User: The target is Peptidase E from Flavobacterium, possibly just one domain of it, and the binder is a 76-residue minibinder.
Target sequence: MKQMVKFIFLISMVFGLSGAGAHKFYVAVFQMDYVADKNVIQMTSRVFIDDLENAFKEEYKKKFYLGTSKELPEAKKYIEAYFLENIEVDINGKPTTIKYLGREVEEDVLVCYYTIPTPNTIELLEIKNTTLFGTYEEQENMMHININNNKKSLLLTFNNPKGLLKY
Starting binder: SEEAKEELKREFAPILEEFGRRLAEAVERGEITEEEAKNAYKSFKLLLDQYIIYLFGDKEIEEMLRKLENGLIEPQ

Here is the predicted structure of the unmutated complex.
Amino acid sequence: MKQMVKFIFLISMVFGLSGAGAHKFYVAVFQMDYVADKNVIQMTSRVFIDDLENAFKEEYKKKFYLGTSKELPEAKKYIEAYFLENIEVDINGKPTTIKYLGREVEEDVLVCYYTIPTPNTIELLEIKNTTLFGTYEEQENMMHININNNKKSLLLTFNNPKGLLKY
Amino acid sequence: SEEAKEELKREFAPILEEFGRRLAEAVERGEITEEEAKNAYKSFKLLLDQYIIYLFGDKEIEEMLRKLENGLIEPQ
Repeated sequence: MKQMVKFIFLISMVFGLSGAGAHKFYVAVFQMDYVADKNVIQMTSRVFIDDLENAFKEEYKKKFYLGTSKELPEAKKYIEAYFLENIEVDINGKPTTIKYLGREVEEDVLVCYYTIPTPNTIELLEIKNTTLFGTYEEQENMMHININNNKKSLLLTFNNPKGLLKY
Repeated sequence: SEEAKEELKREFAPILEEFGRRLAEAVERGEITEEEAKNAYKSFKLLLDQYIIYLFGDKEIEEMLRKLENGLIEPQ
């Protein structure tokens, strides 16, 4: 109940549903689920393919045809490198290694899969996520985090790209 | 539960529809472009859809584990 109310309030502020004007808005969604008996966080990223293609075009000056049958063979390594450069996760004050596992296409969204090894307990989780901030100032990165059945969400922005959660 | 998940989808549908109407009106008023409205609409829809999965679904974890066990997700 409290989490749903906070989510609706956050979304209302972002989309201006009570206001007169809609504005430019870009989003990606990340989900993190802690699997305690395996000492791992399982993470997914969902990013619009055309948004990522625009970021790659700006940064690398070429089109990769992401998510299509014409996708360049080297796109895989650019996708992996991009997300691993833009996402940092610290647990209990120590940096972690994010392992990219693979990707698939769901309609117009690129879904990537990752694991993050954890210590036996998580007391402090810090996340920095700058995905697409270099391309869209209006980009917002929604983090949906589930640790020990404790569901918390962070909305990360260009001006506030880090969040801290205590357990 | 599947029942609670479907109820939330039904509650979100009119919210998304109303947001779409407001975006269309903003385009008509010249406040945003049609492309900007399409991006805002798909972004809002993604947020709503993924919130439902986050609340009710463990299927991504199970699916990822299954893909790892079966070698369907490999280092690339």

What is the site like?

Model: It spans a greasy helix near the target's N-terminus and a set of strands bearing both nonpolar and charged side chains. The binder's second helix makes most of the contacts. All structures and effects on binding here are computed, not measured. Each candidate is compared with the template, the best design so far.

User: Binder Phe19 rests against the target's Phe15 and Leu17. What does Phe19 to His do?

Model: Predicted affinity is about the same. Histidine keeps the Phe15 contact and loses Leu17, which seems dispensable. The starting design remains the template.

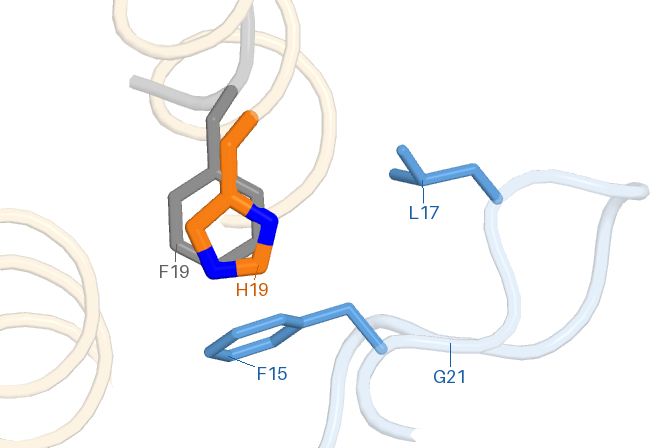
Phe19 to His near Phe15 and Leu17, with the old side chain gray, the new one orange and target residues blue. These views use one predicted model apiece and draw its polar contacts as dashes; the description keeps to bonds found in a majority of the models.

User: Binder Tyr54 touches the target's Gln31, His144, Ile145 and Lys151, and hydrogen-bonds to the backbone of Ile145 and Lys152. What about Tyr54 to His?

Model: The predicted effect is negative, so the template stands. Histidine trades those hydrogen bonds for others, to Gln31 and Lys151, while some distant contacts shift or disappear. The smaller ring may fit less well, but the contacts leave the cause unclear.

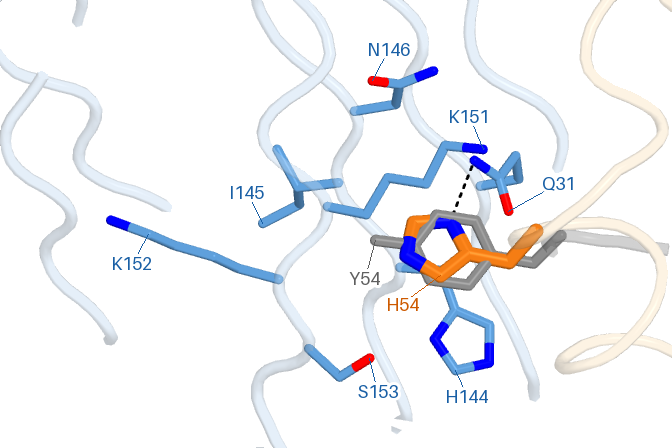
Tyr54 to His beside target Gln31, His144, Ile145 and Lys151.

User: Binder Leu65 only grazes the target's Lys38 and Gln42. How does Leu65 to Asp fare?

Model: Predicted affinity hardly moves, and leucine stays. Aspartate forms a salt bridge with Lys38 and a hydrogen bond with Gln42, perhaps only repaying the cost of shedding water.

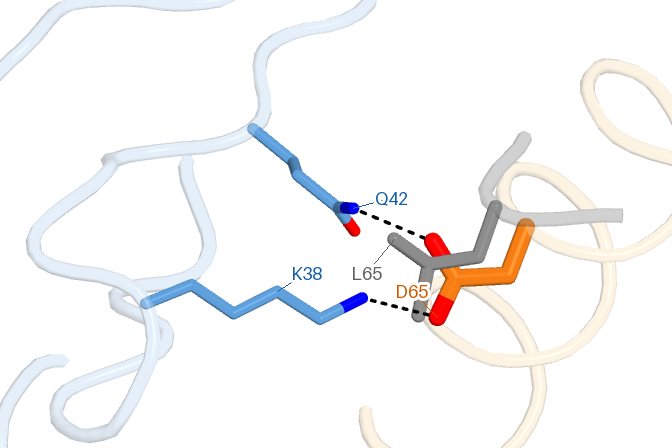
Leu65 to Asp near target Lys38 and Gln42.

User: Binder Lys42 lies against the target's Phe48 and forms a salt bridge with Asp50. And Lys42 to Ile?

Model: Predicted affinity decreases sharply, and the replacement is dropped. Isoleucine still touches Phe48 but cannot pair with Asp50, suggesting that this acidic patch needs a positive partner.

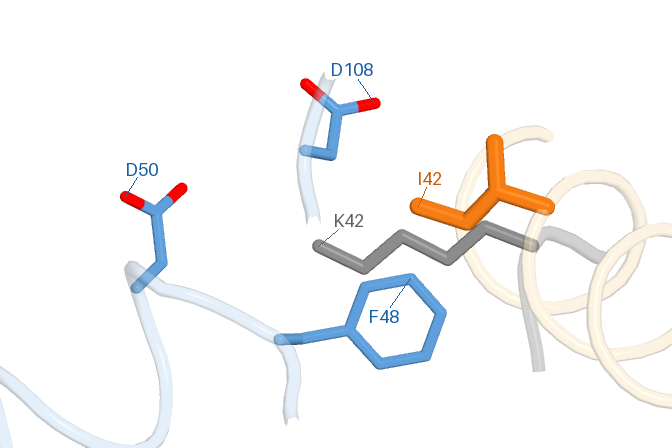
Lys42 to Ile beside target Phe48, Asp50 and Asp108.

User: Back at binder Tyr54, with its ring against the target's His144, Ile145 and Lys151, what does Tyr54 to Pro do?

Model: The predicted effect is strongly negative, leaving the template as it is. No reliable bound arrangement emerges, so new contacts cannot be described. Proline removes the ring and lacks the backbone NH a helix relies on, and either could contribute.

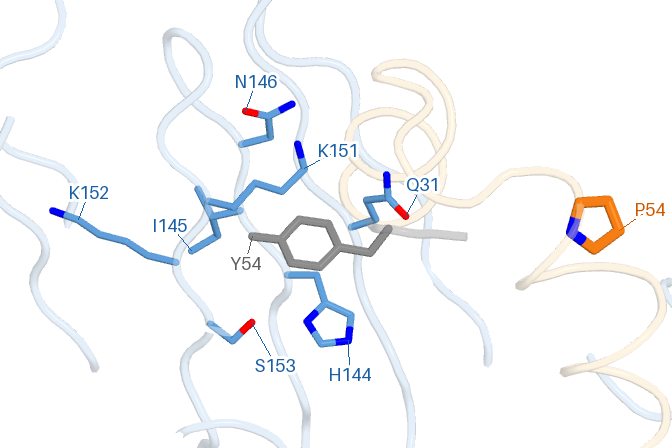
Tyr54 to Pro, laid onto the earlier design's pose, near target His144, Ile145 and Lys151.

User: Binder Met64 contacts the target's Gln42, Leu101 and Tyr113. What comes of Met64 to Arg?

Model: Predicted affinity increases, and this candidate becomes the template. Arginine keeps Tyr113 and forms a salt bridge with the target's Glu104. Nearby, binder Leu65 and Leu68 settle against Tyr113, and binder Glu69 pairs with the target's Lys38. The gain probably reflects both the new charge pair and this resettling of the third helix.

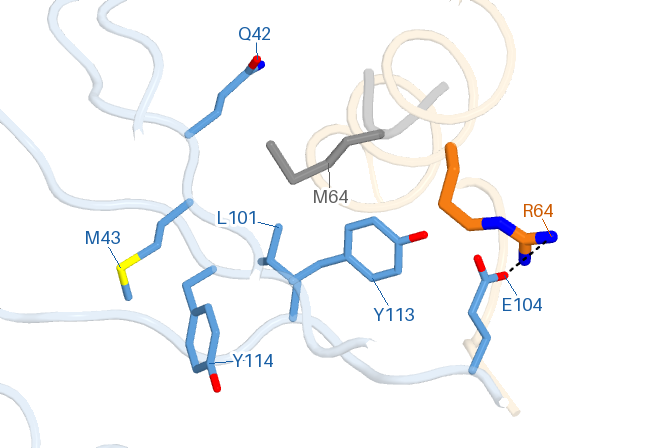
Met64 to Arg among target Gln42, Leu101, Glu104 and Tyr113.

User: Binder Pro75, in the tail, brushes the target's Leu101 and Gly102. What about Pro75 to Ile?

Model: The predicted effect is neutral, so proline stays. Isoleucine meets Gly102, Arg103 and Tyr113, but contacts from a presumably mobile tail may be worth little.

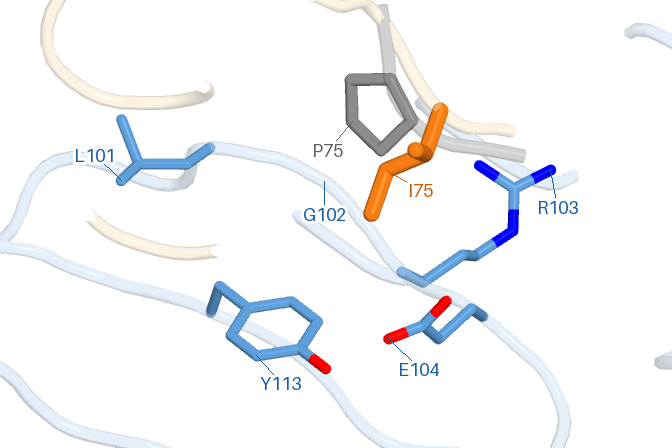
Pro75 to Ile near target Gly102, Arg103 and Tyr113.

User: Binder Lys42 still touches the target's Phe48 and pairs with Asp50. How does Lys42 to Arg compare?

Model: The predicted effect is positive, and Arg42 joins Arg64 in the template. It keeps Phe48 and forms salt bridges with Asp50, Asp51 and Asp108. Its broad guanidinium group likely serves the acidic cluster better than lysine's compact tip, while isoleucine offers no charge at all. Binder Asn39 also gains a hydrogen bond to the target's Phe25 backbone.

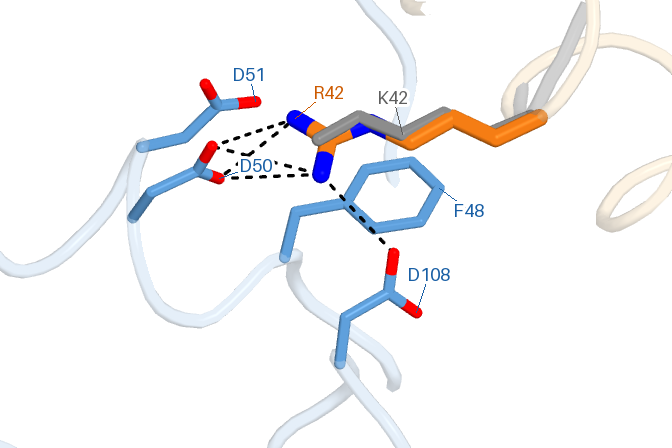
Lys42 to Arg beside target Phe48, Asp50, Asp51 and Asp108.

User: Binder Phe44 now sits against the target's Ile11 and Val14. And Phe44 to Met?

Model: Predicted affinity holds steady, as does the template. Methionine touches Ile11 and Phe15, so this greasy helix seems to accept either nonpolar side chain.

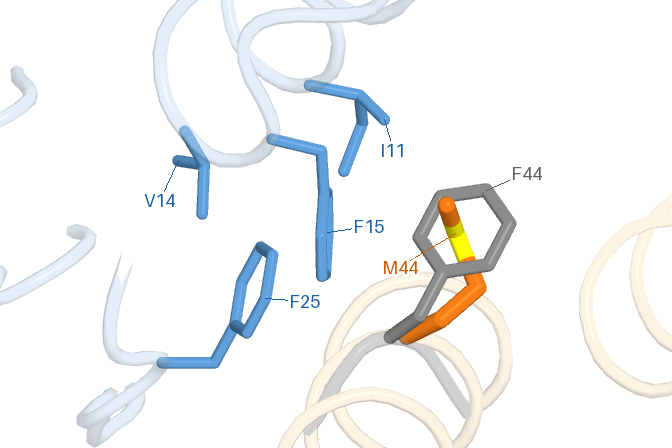
Phe44 to Met near target Ile11, Val14 and Phe15.

User: Binder Ser43 nestles against the target's Phe25 and Val27. What does Ser43 to Asp do?

Model: Predicted affinity decreases, so serine stays. Aspartate lies against Phe15 and Val27, and binder Asn39 loses its hydrogen bond to the target's Phe25. Burying an unpaired charge among nonpolar residues is the likely cost.

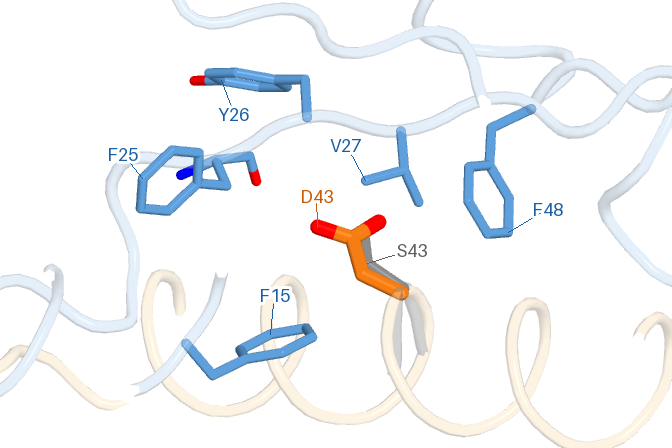
Ser43 to Asp among target Phe15, Phe25 and Val27.

User: Binder Glu31, in a loop, skims the target's Gly19 and Ala20. What about Glu31 to Asp?

Model: The predicted effect is negligible, and glutamate remains. The shorter acid just reaches Ala20, so the position probably contributes little either way.

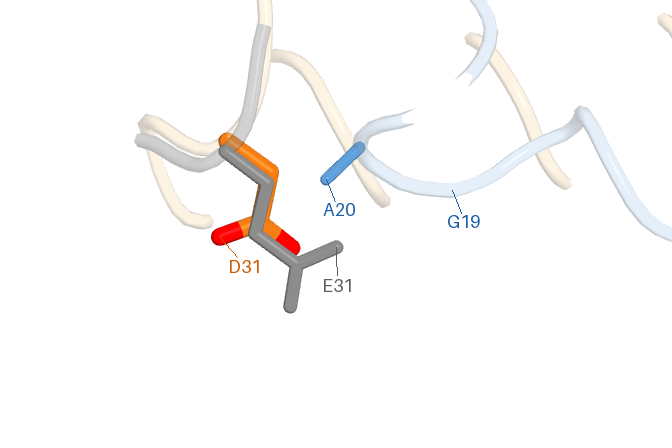
Glu31 to Asp near target Gly19 and Ala20.

User: Binder Ile61 lightly touches the target's Thr44, Arg46 and Tyr113. How does Ile61 to Asp fare?

Model: Predicted affinity is essentially level, so the template is unchanged. Aspartate pairs with Arg46 and hydrogen-bonds to Tyr113, but it sits near the target's like-charged Glu106, and binder Gln50 loses its hold on Arg46. The gains and losses plausibly cancel.

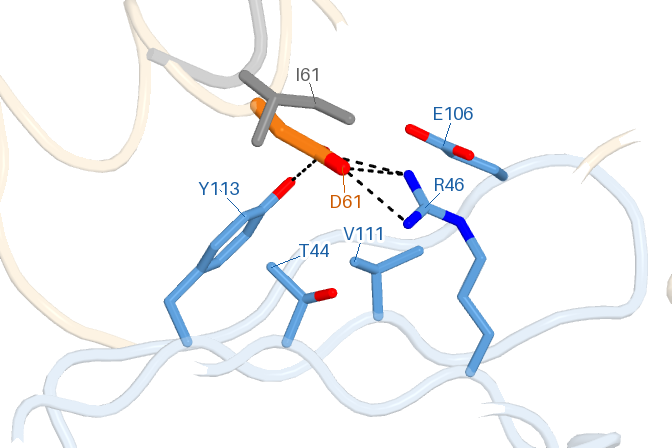
Ile61 to Asp among target Thr44, Arg46, Glu106 and Tyr113.

User: In this template, binder Tyr54 retains its contacts with the target's Gln31, His144, Ile145 and Lys151, and its hydrogen bonds. What does Tyr54 to His do here?

Model: This time the predicted effect is neutral, and tyrosine stays. Histidine touches His144, Ile145 and Lys151 without the hydrogen bonds. The two arginines may steady the interface enough to absorb a replacement that is unfavorable in the starting design.

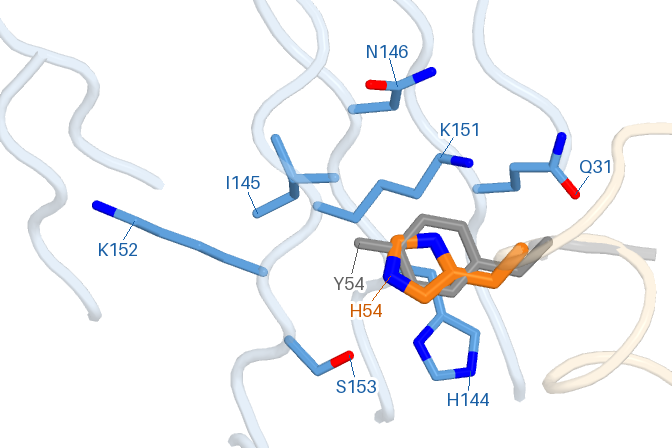
Tyr54 to His beside target His144, Ile145 and Lys151.

User: Binder Ala40 touches the target's Ala22 and Phe25. And Ala40 to Leu?

Model: Predicted affinity barely changes, so alanine is kept. Leucine holds Phe25 but loses Ala22, and its extra bulk apparently finds nothing useful to fill.

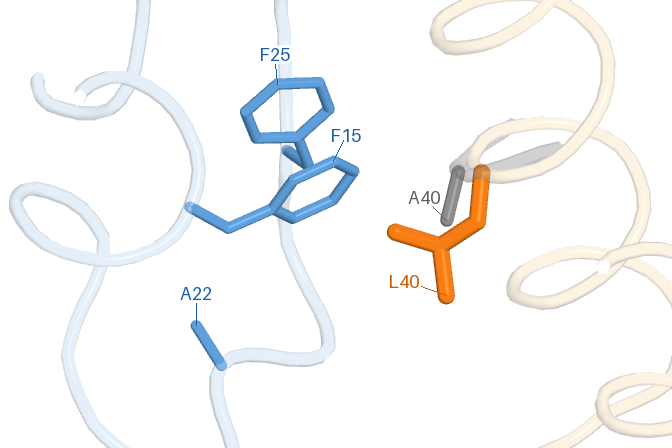
Ala40 to Leu near target Ala22 and Phe25.

User: Binder Tyr54 offers the target both a ring and hydrogen bonds to the Ile145 and Lys152 backbone. What about Tyr54 to Phe?

Model: The predicted effect is again neutral, and the template stands. Phenylalanine loses those bonds but keeps tyrosine's packing partners and adds Asn146. Together with histidine and proline, this suggests that an aromatic ring in an intact helix matters more than the hydroxyl.

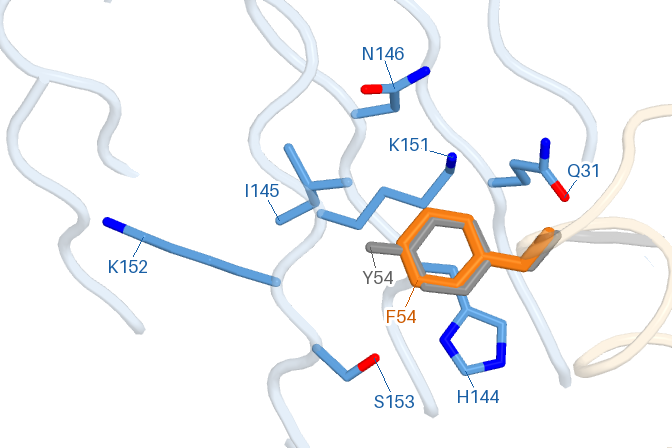
Tyr54 to Phe among target Gln31, His144, Ile145, Asn146 and Lys151.

User: Which design is best overall?

Model: The one carrying Met64 to Arg and Lys42 to Arg. Its predicted affinity is far above that of the start, and its interface is modelled with confidence.
Final binder: SEEAKEELKREFAPILEEFGRRLAEAVERGEITEEEAKNAYRSFKLLLDQYIIYLFGDKEIEERLRKLENGLIEPQ

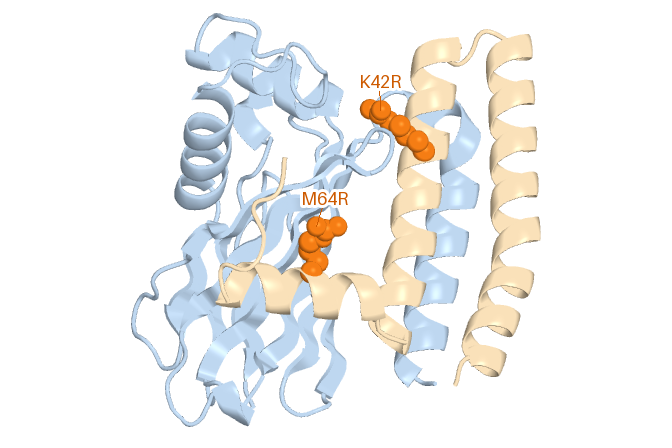
The whole final complex, with the target pale blue, the binder pale orange and side chains that differ from the start as orange spheres.

User: What does this target want from a binder?

Model: The predictions favor arginine at binder position 42, facing the target's Asp50, Asp51 and Asp108, and at position 64, reaching the target's Glu104. They also favor an aromatic ring at binder position 54, with tyrosine or phenylalanine the safer choices, a small uncharged residue at 43 and a nonpolar one at 44. Binder Leu46, Leu47, Gln50 and Tyr51 complete the central helix's modelled contacts, though no candidate tests them.

They argue against removing the positive charge at binder position 42, burying an acid at 43 or placing proline at 54. Extra bulk at 40 or 75 and new salt bridges from 61 or 65 bring no predicted gain.